Side-chain substitutions in an antibody Fv against an Enterococcus DUF1659 protein

A site that mixes nonpolar side chains with charged groups and exposed backbone poses a chemical problem: a binder must displace water from all of them, and each exacts a different price. The target here, a DUF1659 domain-containing protein from Enterococcus, presents such a surface across helices, strands and loops. All structures and outcomes are computed, so every change in binding is a prediction and none is a measurement.

Target sequence: MIQKLSTKLQVQLSVPGVEKLKKITFSNVVDNPEEAEIIKLGEIMTELDQDDTLLDGVIITSQSRVTKN

Starting Fv: VH: QVQLVQSGAEVKKPGASVKVSCKASGYTFTDYYLHWVRQAPGQGLEWMGYINPNTGKASYHQNFKDRVTMTRDTSISTAYMELSRLRSDDTAVYYCARDGPLGDGISGLDIWGQGTTVTVSS VL: DIVMSQSPSSLSASVGDRVTITCKSSQSISNKLLLQLLRAWYQQKPGKSPKLLIYWALNRVSGVPDRFSGSGSGTDFTLTISSLQPEDFATYYCQQFLKDLTFGQGTKLEIK

Modelled complex:
């Protein structure tokens, strides 16, 4: 049996001329978000940032527990 | 202690301008967006816009974009909202509010100023 | 423009009651992340600034009692107070933040 424990998203934004990525982390998000949903969230973060940022990507971190029951 | 302290009450005539200040303390001023929200007597909350204090760039609700200017002075950790061509229906309490407590994304307005009452009357 | 409609507009209840306040968005949202992450609830007592209670679903602000909870789907989301206390009488506002930040019109909760 696989038990989903948690999902975390880290939206990574690039700023032209700046090497370091800007990172925005969302903890305890819904399980199994679809790729299109994740990308849309990232696009909204660029719109709100106002620093001419671009969506670089999103790191998905998930934890699950497997038991024999 | 994280707080936002606003300037005092204002009484204005129609056609005038008002500039409300919002001084931040207890946190890094440039790390959090600041929003301005107003509340007319007996009415709900009305969002006006926000500013990125790091860049000074602002975004305004369409109802205010012709009359509002949001600025800041990072050397004194203070944001400003100026509303011009005042009308009697601009009578309200004006709040500044920090976007954040979850720090890692948009989560809501977690710290609010005490409010500034602006009265516009002939 | 997105409109946020709260119901009821006002409500009287007794200490210990379970209270539910509903907020409806005029825009249907199918994105599960946006439904969860971009919605919030606020409490405002007379003469005071608003106070953030819930940033969506599982996340109460530190110091907010566990009797406050949020839930939602699609166009609707709710704030529930499971056992009303005397200090809970206030006006409650929902919020959605997509492009613009939009508040509901408020729900005044009075304690009998």
């Amino acid at each position: 049996m696989i038990q989903k424990l948690s999902t975390k998203l880290q939206v990574q934004l690039s700023v032209p001329g700046v090497e370091k990525l800007k990172k925005i982390t969302f903890s305890n998000v819904v399980d199994n978000p679809e790729e299109a949903e994740i990308i849309k969230l990232g696009e909204i973060m660029t719109e709100l940032d106002q620093d001419d940022t671009l969506l670089d990507g999103v790191i998905i971190t998930s934890q699950s527990r497997v038991t024999k029951n | 202690q994280v707080q936002l302290v606003q300037s005092g009450a204002e009484v204005k005539k129609p056609g005038a301008s008002v500039k409300v200040s919002c001084k931040a303390s207890g946190y890094t001023f440039t790390d959090y967006y600041l929003h301005w929200v107003r509340q007319a007597p007996g009415q709900g909350l009305e969002w006006m816009g926000y500013i990125n204090p790091n860049t000074g760039k602002a975004s305004y609700h369409q109802n205010f974009k012709d009359r509002v200017t949001m600025t800041r002075d990072t050397s004194i950790s203070t944001a400003y909202m100026e509303l011009s061509r005042l009308r009697s229906d601009d009578t309200a309490v004006y709040y500044c509010a920090r976007d954040g407590p979850l720090g890692d994304g948009i989560s809501g307005l977690d710290i609010w100023g005490q409010g500034t009452t602006v009265t516009v009357s002939s | 423009d997105i409109v946020m409609s709260q119901s009821p507009s006002s409500l009287s209840a007794s200490v210990g009651d379970r209270v539910t306040i509903t907020c409806k968005s005029s825009q249907s949202i199918s994105n599960k992340l946006l439904l969860q992450l971009l919605r919030a609830w606020y409490q405002q007592k007379p003469g005071k600034s608003p106070k953030l209670l819930i940033y969506w679903a599982l996340n109460r602000v530190s110091g907010v009692p566990d009797r406050f909870s949020g839930s939602g789907s699609g166009t609707d989301f709710t704030l529930t107070i499971s056992s009303l206390q005397p200090e809970d009488f206030a006006t409650y506002y929902c919020q959605q933040f997509l492009k613009d930040l939009t508040f509901g019109q408020g729900t005044k909760l009075e304690i009998k």

Residues are numbered sequentially along each chain, not by an antibody convention. Each candidate is made from, and compared with, the best design so far, called the template.

Light-chain L38F, in CDR-L1, is predicted to bind better than the starting design. The leucine makes no consistent contact with the target, whereas the phenylalanine rests against target L41 in a helix. The larger ring probably reaches nonpolar surface that leucine leaves uncovered. The substitution enters the template.

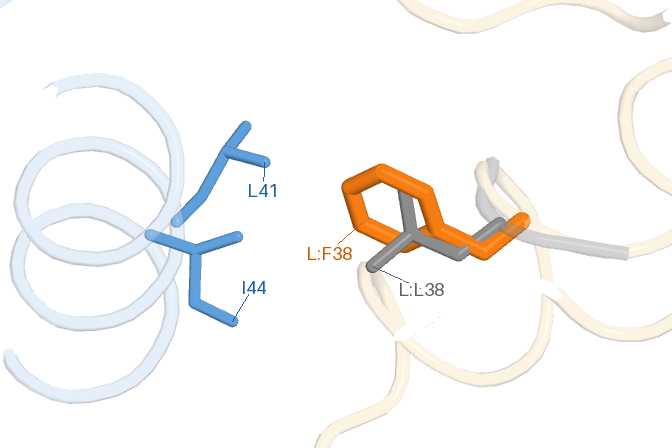
Light-chain L38F is shown with target L41 and I44, with the old side chain in gray, the new one in orange and the target residues in blue. Dashes in these pictures mark polar contacts in a single prediction; the text follows the consensus of the predictions, so the two can differ.

Light-chain Q36H, in the same loop, is a far poorer predicted binder. The glutamine hydrogen-bonds to the backbone of target N28 and V30 and lies against V29 and V30. Histidine retains only the packing with V30, although light-chain F38 gains contact with target F26. The shorter, rigid ring apparently cannot place its polar atoms where the amide meets the backbone. Glutamine stays.

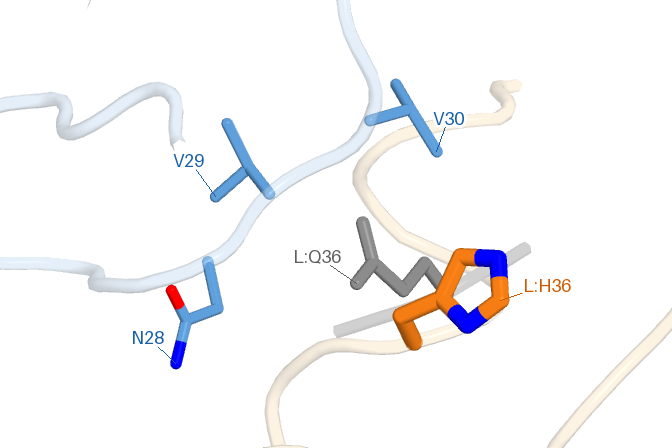
Light-chain Q36H is shown beside target N28, V29 and V30.

Heavy-chain Y33I+N52K, spanning CDR-H1 and CDR-H2, is predicted to bind better. In the template, the tyrosine only grazes target L48 and D49, and the asparagine only grazes target D49 and Q50. Both new side chains settle against target L48, and the lysine hydrogen-bonds to the backbone of target E47 and D49. Heavy-chain L102 also comes into contact with L48. Isoleucine suits a nonpolar neighbor, and a lysine amine suits carbonyls near a helix end, but the separate shares of the gain are unknown. Both substitutions are carried forward.

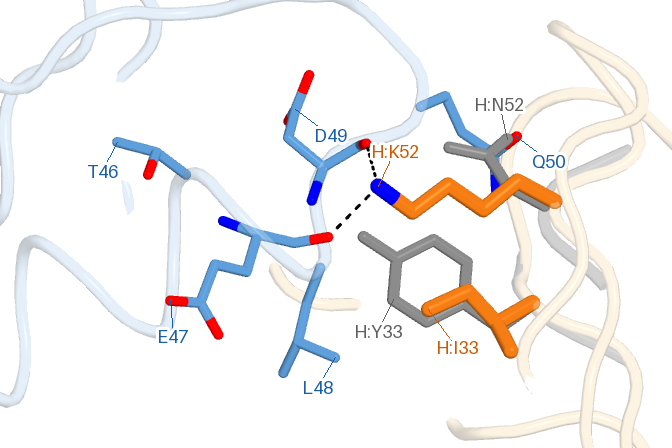
Heavy-chain Y33I+N52K is shown with target T46 through Q50, the old binder overlaid on the new pose.

With light-chain K32R, in CDR-L1, predicted binding is about unchanged. The lysine lies against target V30 and E37, forms a salt bridge with E37 and hydrogen-bonds to it through its own backbone. Arginine keeps the V30 contact and the backbone bond, but trades the salt bridge for hydrogen bonds to the backbone of target D31 and N32. The exchange appears roughly even, and the template keeps lysine.

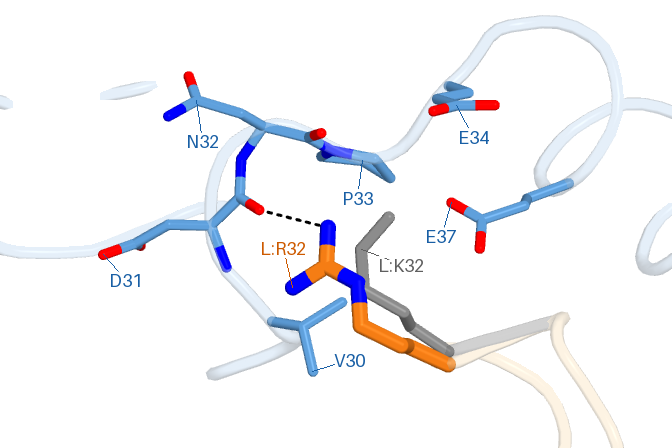
Light-chain K32R is shown with target V30 through E34 and E37.

Light-chain K32L is predicted to bind worse. Leucine also preserves the contact with target V30 and the backbone bond to target E37, and light-chain L34 gains contact with target L41. However, the salt bridge disappears with no polar contact in its place, which may explain why leucine falls short where arginine does not. The substitution is not retained.

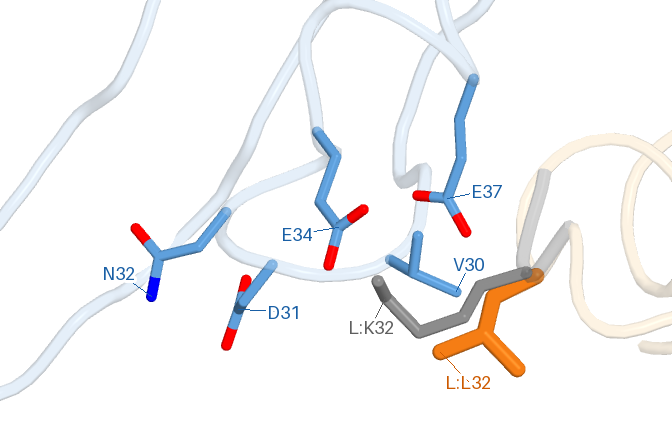
Light-chain K32L appears among target V30, D31, N32, E34 and E37.

Heavy-chain T55R, in CDR-H2, gives a better predicted binder. The threonine makes only marginal contact with target Q50. Arginine extends along target D51 and forms salt bridges with D51 and D52, so its length and positive charge seem well matched to this acidic loop. This candidate becomes the template.

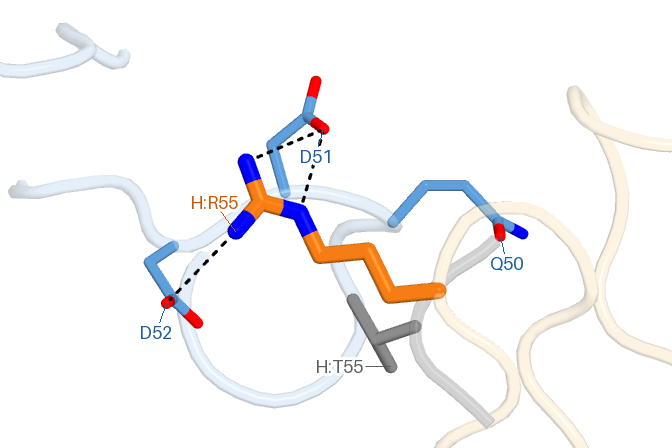
Heavy-chain T55R is shown beside target Q50, D51 and D52.

Heavy-chain G105Y, in CDR-H3, is predicted to bind about as well as the template. The glycine only brushes target I24 and F26, and the tyrosine finds no lasting partner. Elsewhere, heavy-chain D104 gains a backbone-to-backbone hydrogen bond with target T25, while heavy-chain R55 loses its salt bridge to target D52. These shifts may offset each other, and glycine remains.

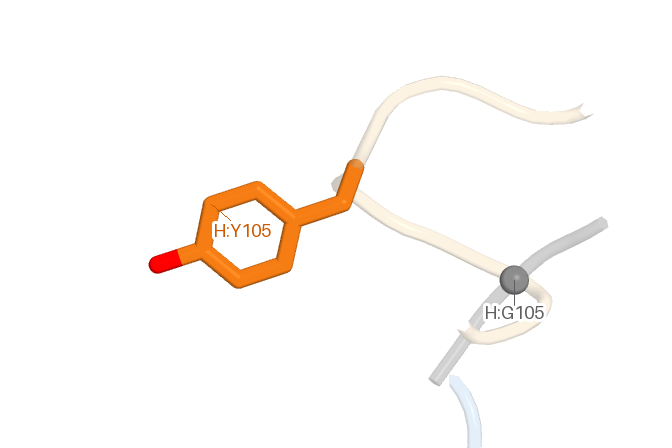
Heavy-chain G105Y is shown with the old binder overlaid on the new pose and no target residue near enough to draw.

The candidate combining heavy-chain I33L + light-chain N31F is predicted to bind far worse. In CDR-H1, leucine scarcely reaches target L48, against which isoleucine sits. In CDR-L1, the asparagine lies against target E37 and hydrogen-bonds to its backbone, whereas phenylalanine, with no polar group in its side chain, hardly meets it. Light-chain K32 also loses its packing and salt bridge with E37, and heavy-chain K52 loses its bond to the backbone of target D49. A new backbone hydrogen bond from light-chain L33 to target E37 evidently does not compensate. Either substitution, or both, could be responsible, and neither is kept.

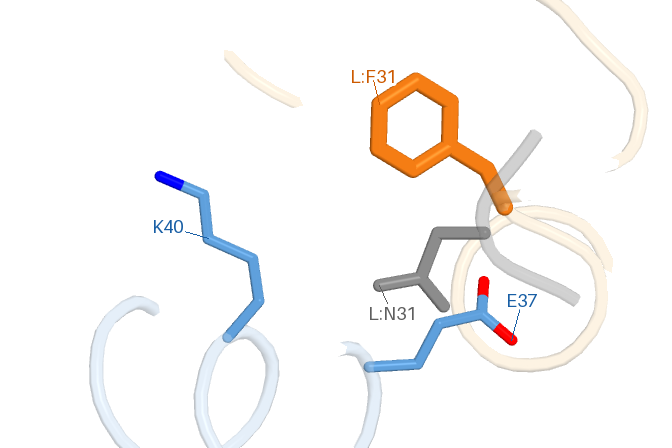
Light-chain N31F is shown with target E37 and K40.

Heavy-chain K52H is a poorer predicted binder. The lysine bonds to the backbone of target E47 and D49 while lying along L48 and Q50; histidine touches and hydrogen-bonds to D49 alone. The surrounding contacts shift too: heavy-chain N54 loses its hydrogen bonds to target Q50 and D51, heavy-chain R55 moves its packing from D51 to Q50, and heavy-chain K57 takes over the bonds to the E47 and D49 backbone. Those bonds therefore seem most useful when made from position 52, with the neighboring contacts intact. The template is unchanged.

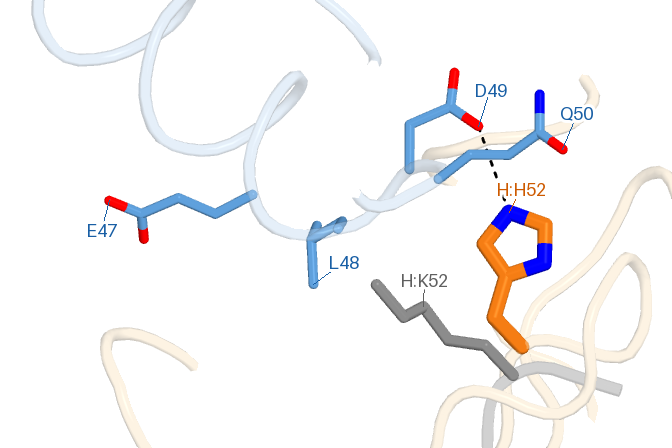
Heavy-chain K52H appears beside target E47, L48, D49 and Q50.

Light-chain K32N+L33Q is predicted to bind far worse. The leucine nestles among target L9, V29, P33, E37, I38 and L41, a largely nonpolar pocket, whereas glutamine contacts only target V30. The asparagine touches target E37 and bonds to its backbone but cannot form a salt bridge. Light-chain L34 shifts from target I44 to L9, P33 and E37, and light-chain N31 loses its hold on E37. A polar amide is probably unwelcome in the pocket, although its effect cannot be separated from that of the lost charge. Both substitutions are dropped.

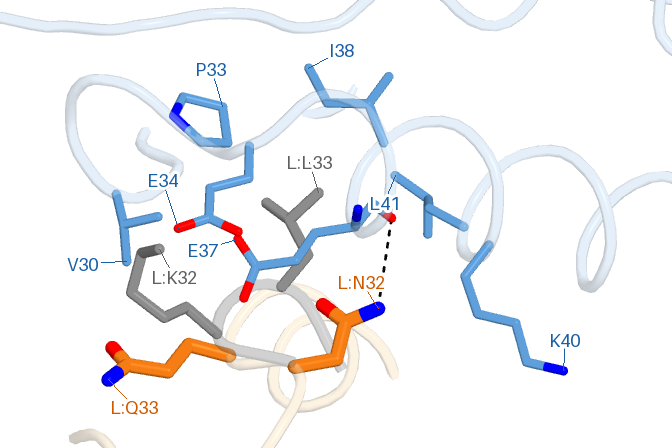
Light-chain K32N+L33Q is shown with target residues including V30, P33, E37, I38 and L41.

Heavy-chain Y50V, in CDR-H2, yields a poorer predicted binder. The tyrosine leans on target L48, while valine makes no persistent contact, and heavy-chain N54 loses its hydrogen bond to target D51. Valine is nonpolar but presumably too short to cover L48 from here. Tyrosine is retained.

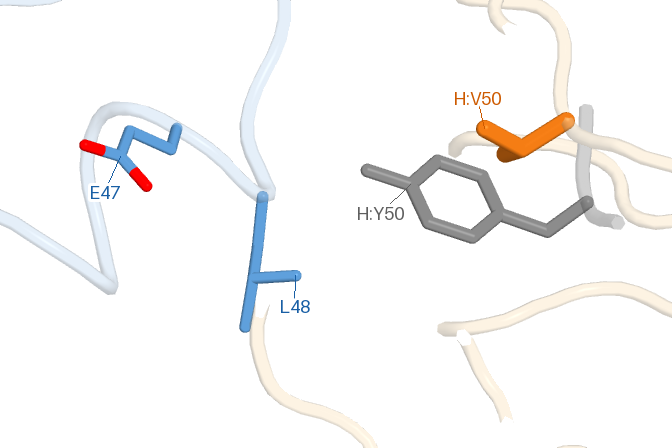
Heavy-chain Y50V is shown next to target E47 and L48.

With heavy-chain R55S, the Fv is predicted to bind worse. Serine only skims target D51 and gives up arginine's salt bridges to D51 and D52. Heavy-chain N54 exchanges its bonds to target Q50 and D51 for a bond to D49, and heavy-chain K57 forms a salt bridge with D51. As with threonine, a short neutral side chain seems unable to engage the aspartates well. Arginine stays in the template.

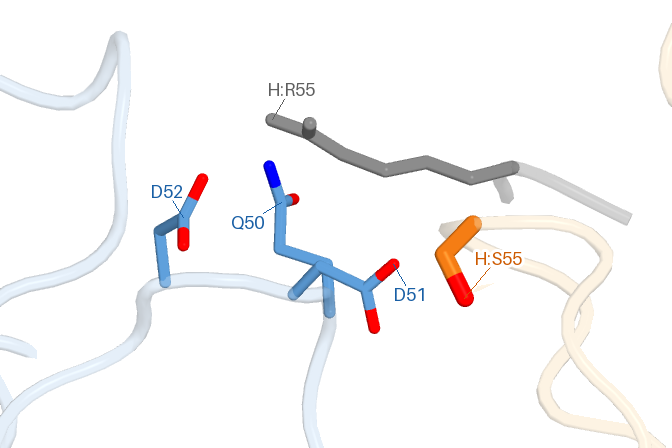
Heavy-chain R55S appears with target Q50, D51 and D52.

Light-chain K32Y is a poorer predicted binder. Only the backbone hydrogen bond to target E37 survives; the salt bridge and the packing against target V30 and E37 are lost. Together with the leucine and arginine results, this suggests that the position favors a flexible, positively charged side chain that can reach a polar partner. The template again keeps lysine.

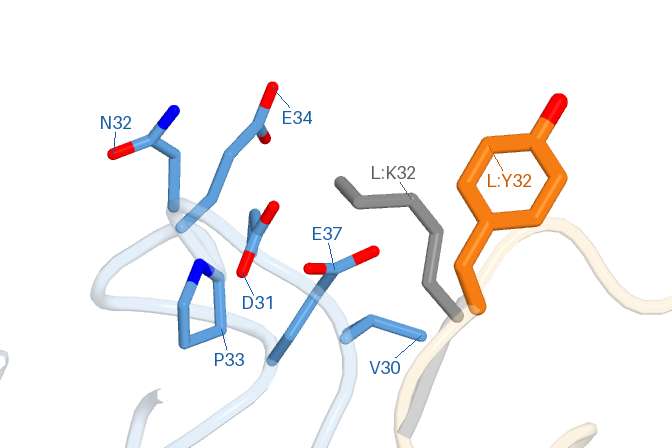
Light-chain K32Y is shown among target V30 through E34 and E37.

Light-chain L34D, in CDR-L1, is predicted to bind far worse. The leucine rests against target I44 on a helix. The candidate cannot be placed reliably on the target, so its contacts offer no explanation, although the cost of putting a carboxylate against nonpolar surface is a plausible cause. Leucine remains.

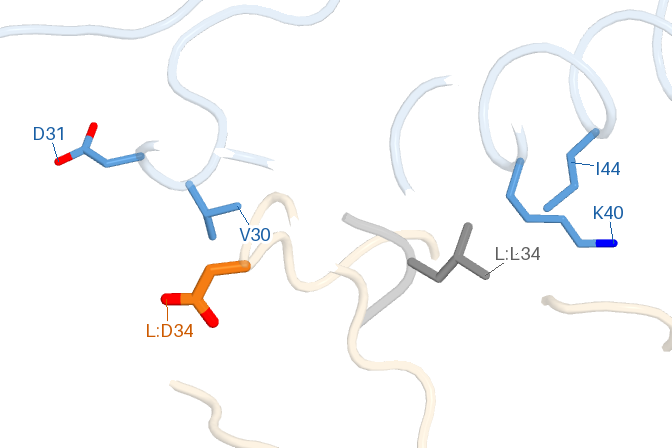
Light-chain L34D is overlaid on the earlier design's pose, with target V30, D31, K40 and I44.

Heavy-chain K52Y is predicted to bind worse. Tyrosine hydrogen-bonds to target K22 and touches D49, but gives up lysine's bonds to the E47 and D49 backbone and its packing with L48 and Q50. Much as with histidine, heavy-chain N54 loses its bonds to target Q50 and D51, and heavy-chain R55 shifts its packing to Q50. Heavy-chain K57 gains a bond to the target E47 backbone and a salt bridge with D51. Neither ring appears able to stand in for the slender, amine-tipped lysine, which is kept.

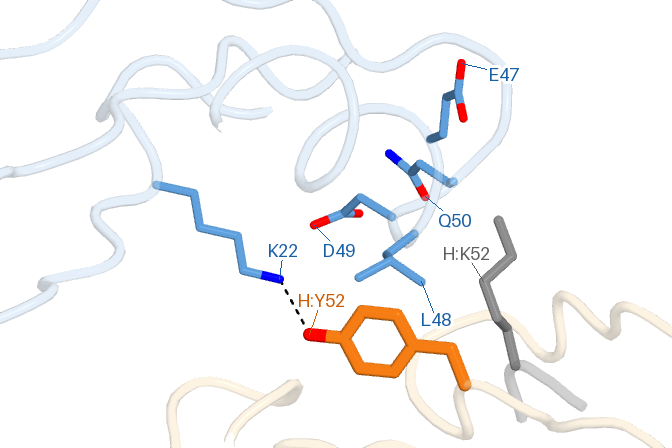
Heavy-chain K52Y is shown with target K22 and E47 through Q50.

The best design overall carries light-chain L38F and heavy-chain Y33I+N52K+T55R. It is predicted to bind far better than the starting Fv, and its interface is modelled with moderate confidence.

Final Fv: VH: QVQLVQSGAEVKKPGASVKVSCKASGYTFTDYILHWVRQAPGQGLEWMGYIKPNRGKASYHQNFKDRVTMTRDTSISTAYMELSRLRSDDTAVYYCARDGPLGDGISGLDIWGQGTTVTVSS VL: DIVMSQSPSSLSASVGDRVTITCKSSQSISNKLLLQLFRAWYQQKPGKSPKLLIYWALNRVSGVPDRFSGSGSGTDFTLTISSLQPEDFATYYCQQFLKDLTFGQGTKLEIK

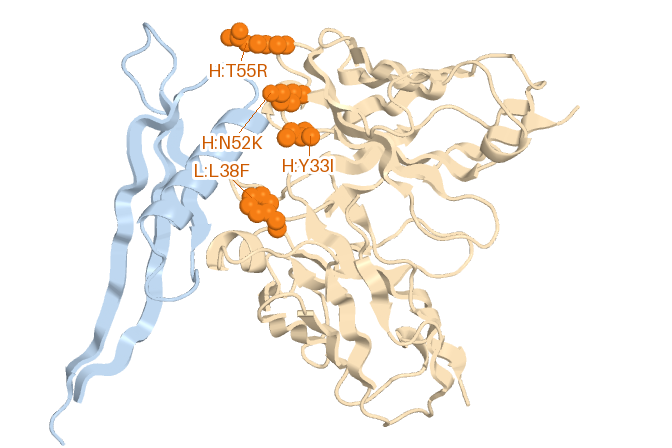
The whole final complex is shown with the target in pale blue, the binder in pale orange and the side chains that differ from the start as orange spheres.

The predictions favor nonpolar packing bordered by well-placed polar groups. In the light chain, L33 occupies the target's nonpolar pocket, L34 and L37 cover neighboring surface, and an aromatic ring at position 38 reaches target L41 and I44. Around them, the light-chain amides N31 and Q36 bond to target backbone, and position 32 does best with lysine or arginine. In the heavy chain, I33, Y50 and I106 gather around target L48, joined by light-chain F97. Heavy-chain K52 bonds to the adjacent backbone, and heavy-chain R55 pairs with target D51 and D52.

The predictions disfavor polar or acidic groups in place of the CDR-L1 leucines tested, neutral replacements for the positive side chains at light-chain 32 and heavy-chain 52 and 55, a short side chain at heavy-chain 50, and rings where an amide or amine meets target backbone. Added bulk appears useful only where it reaches the target and matches the chemistry it finds there.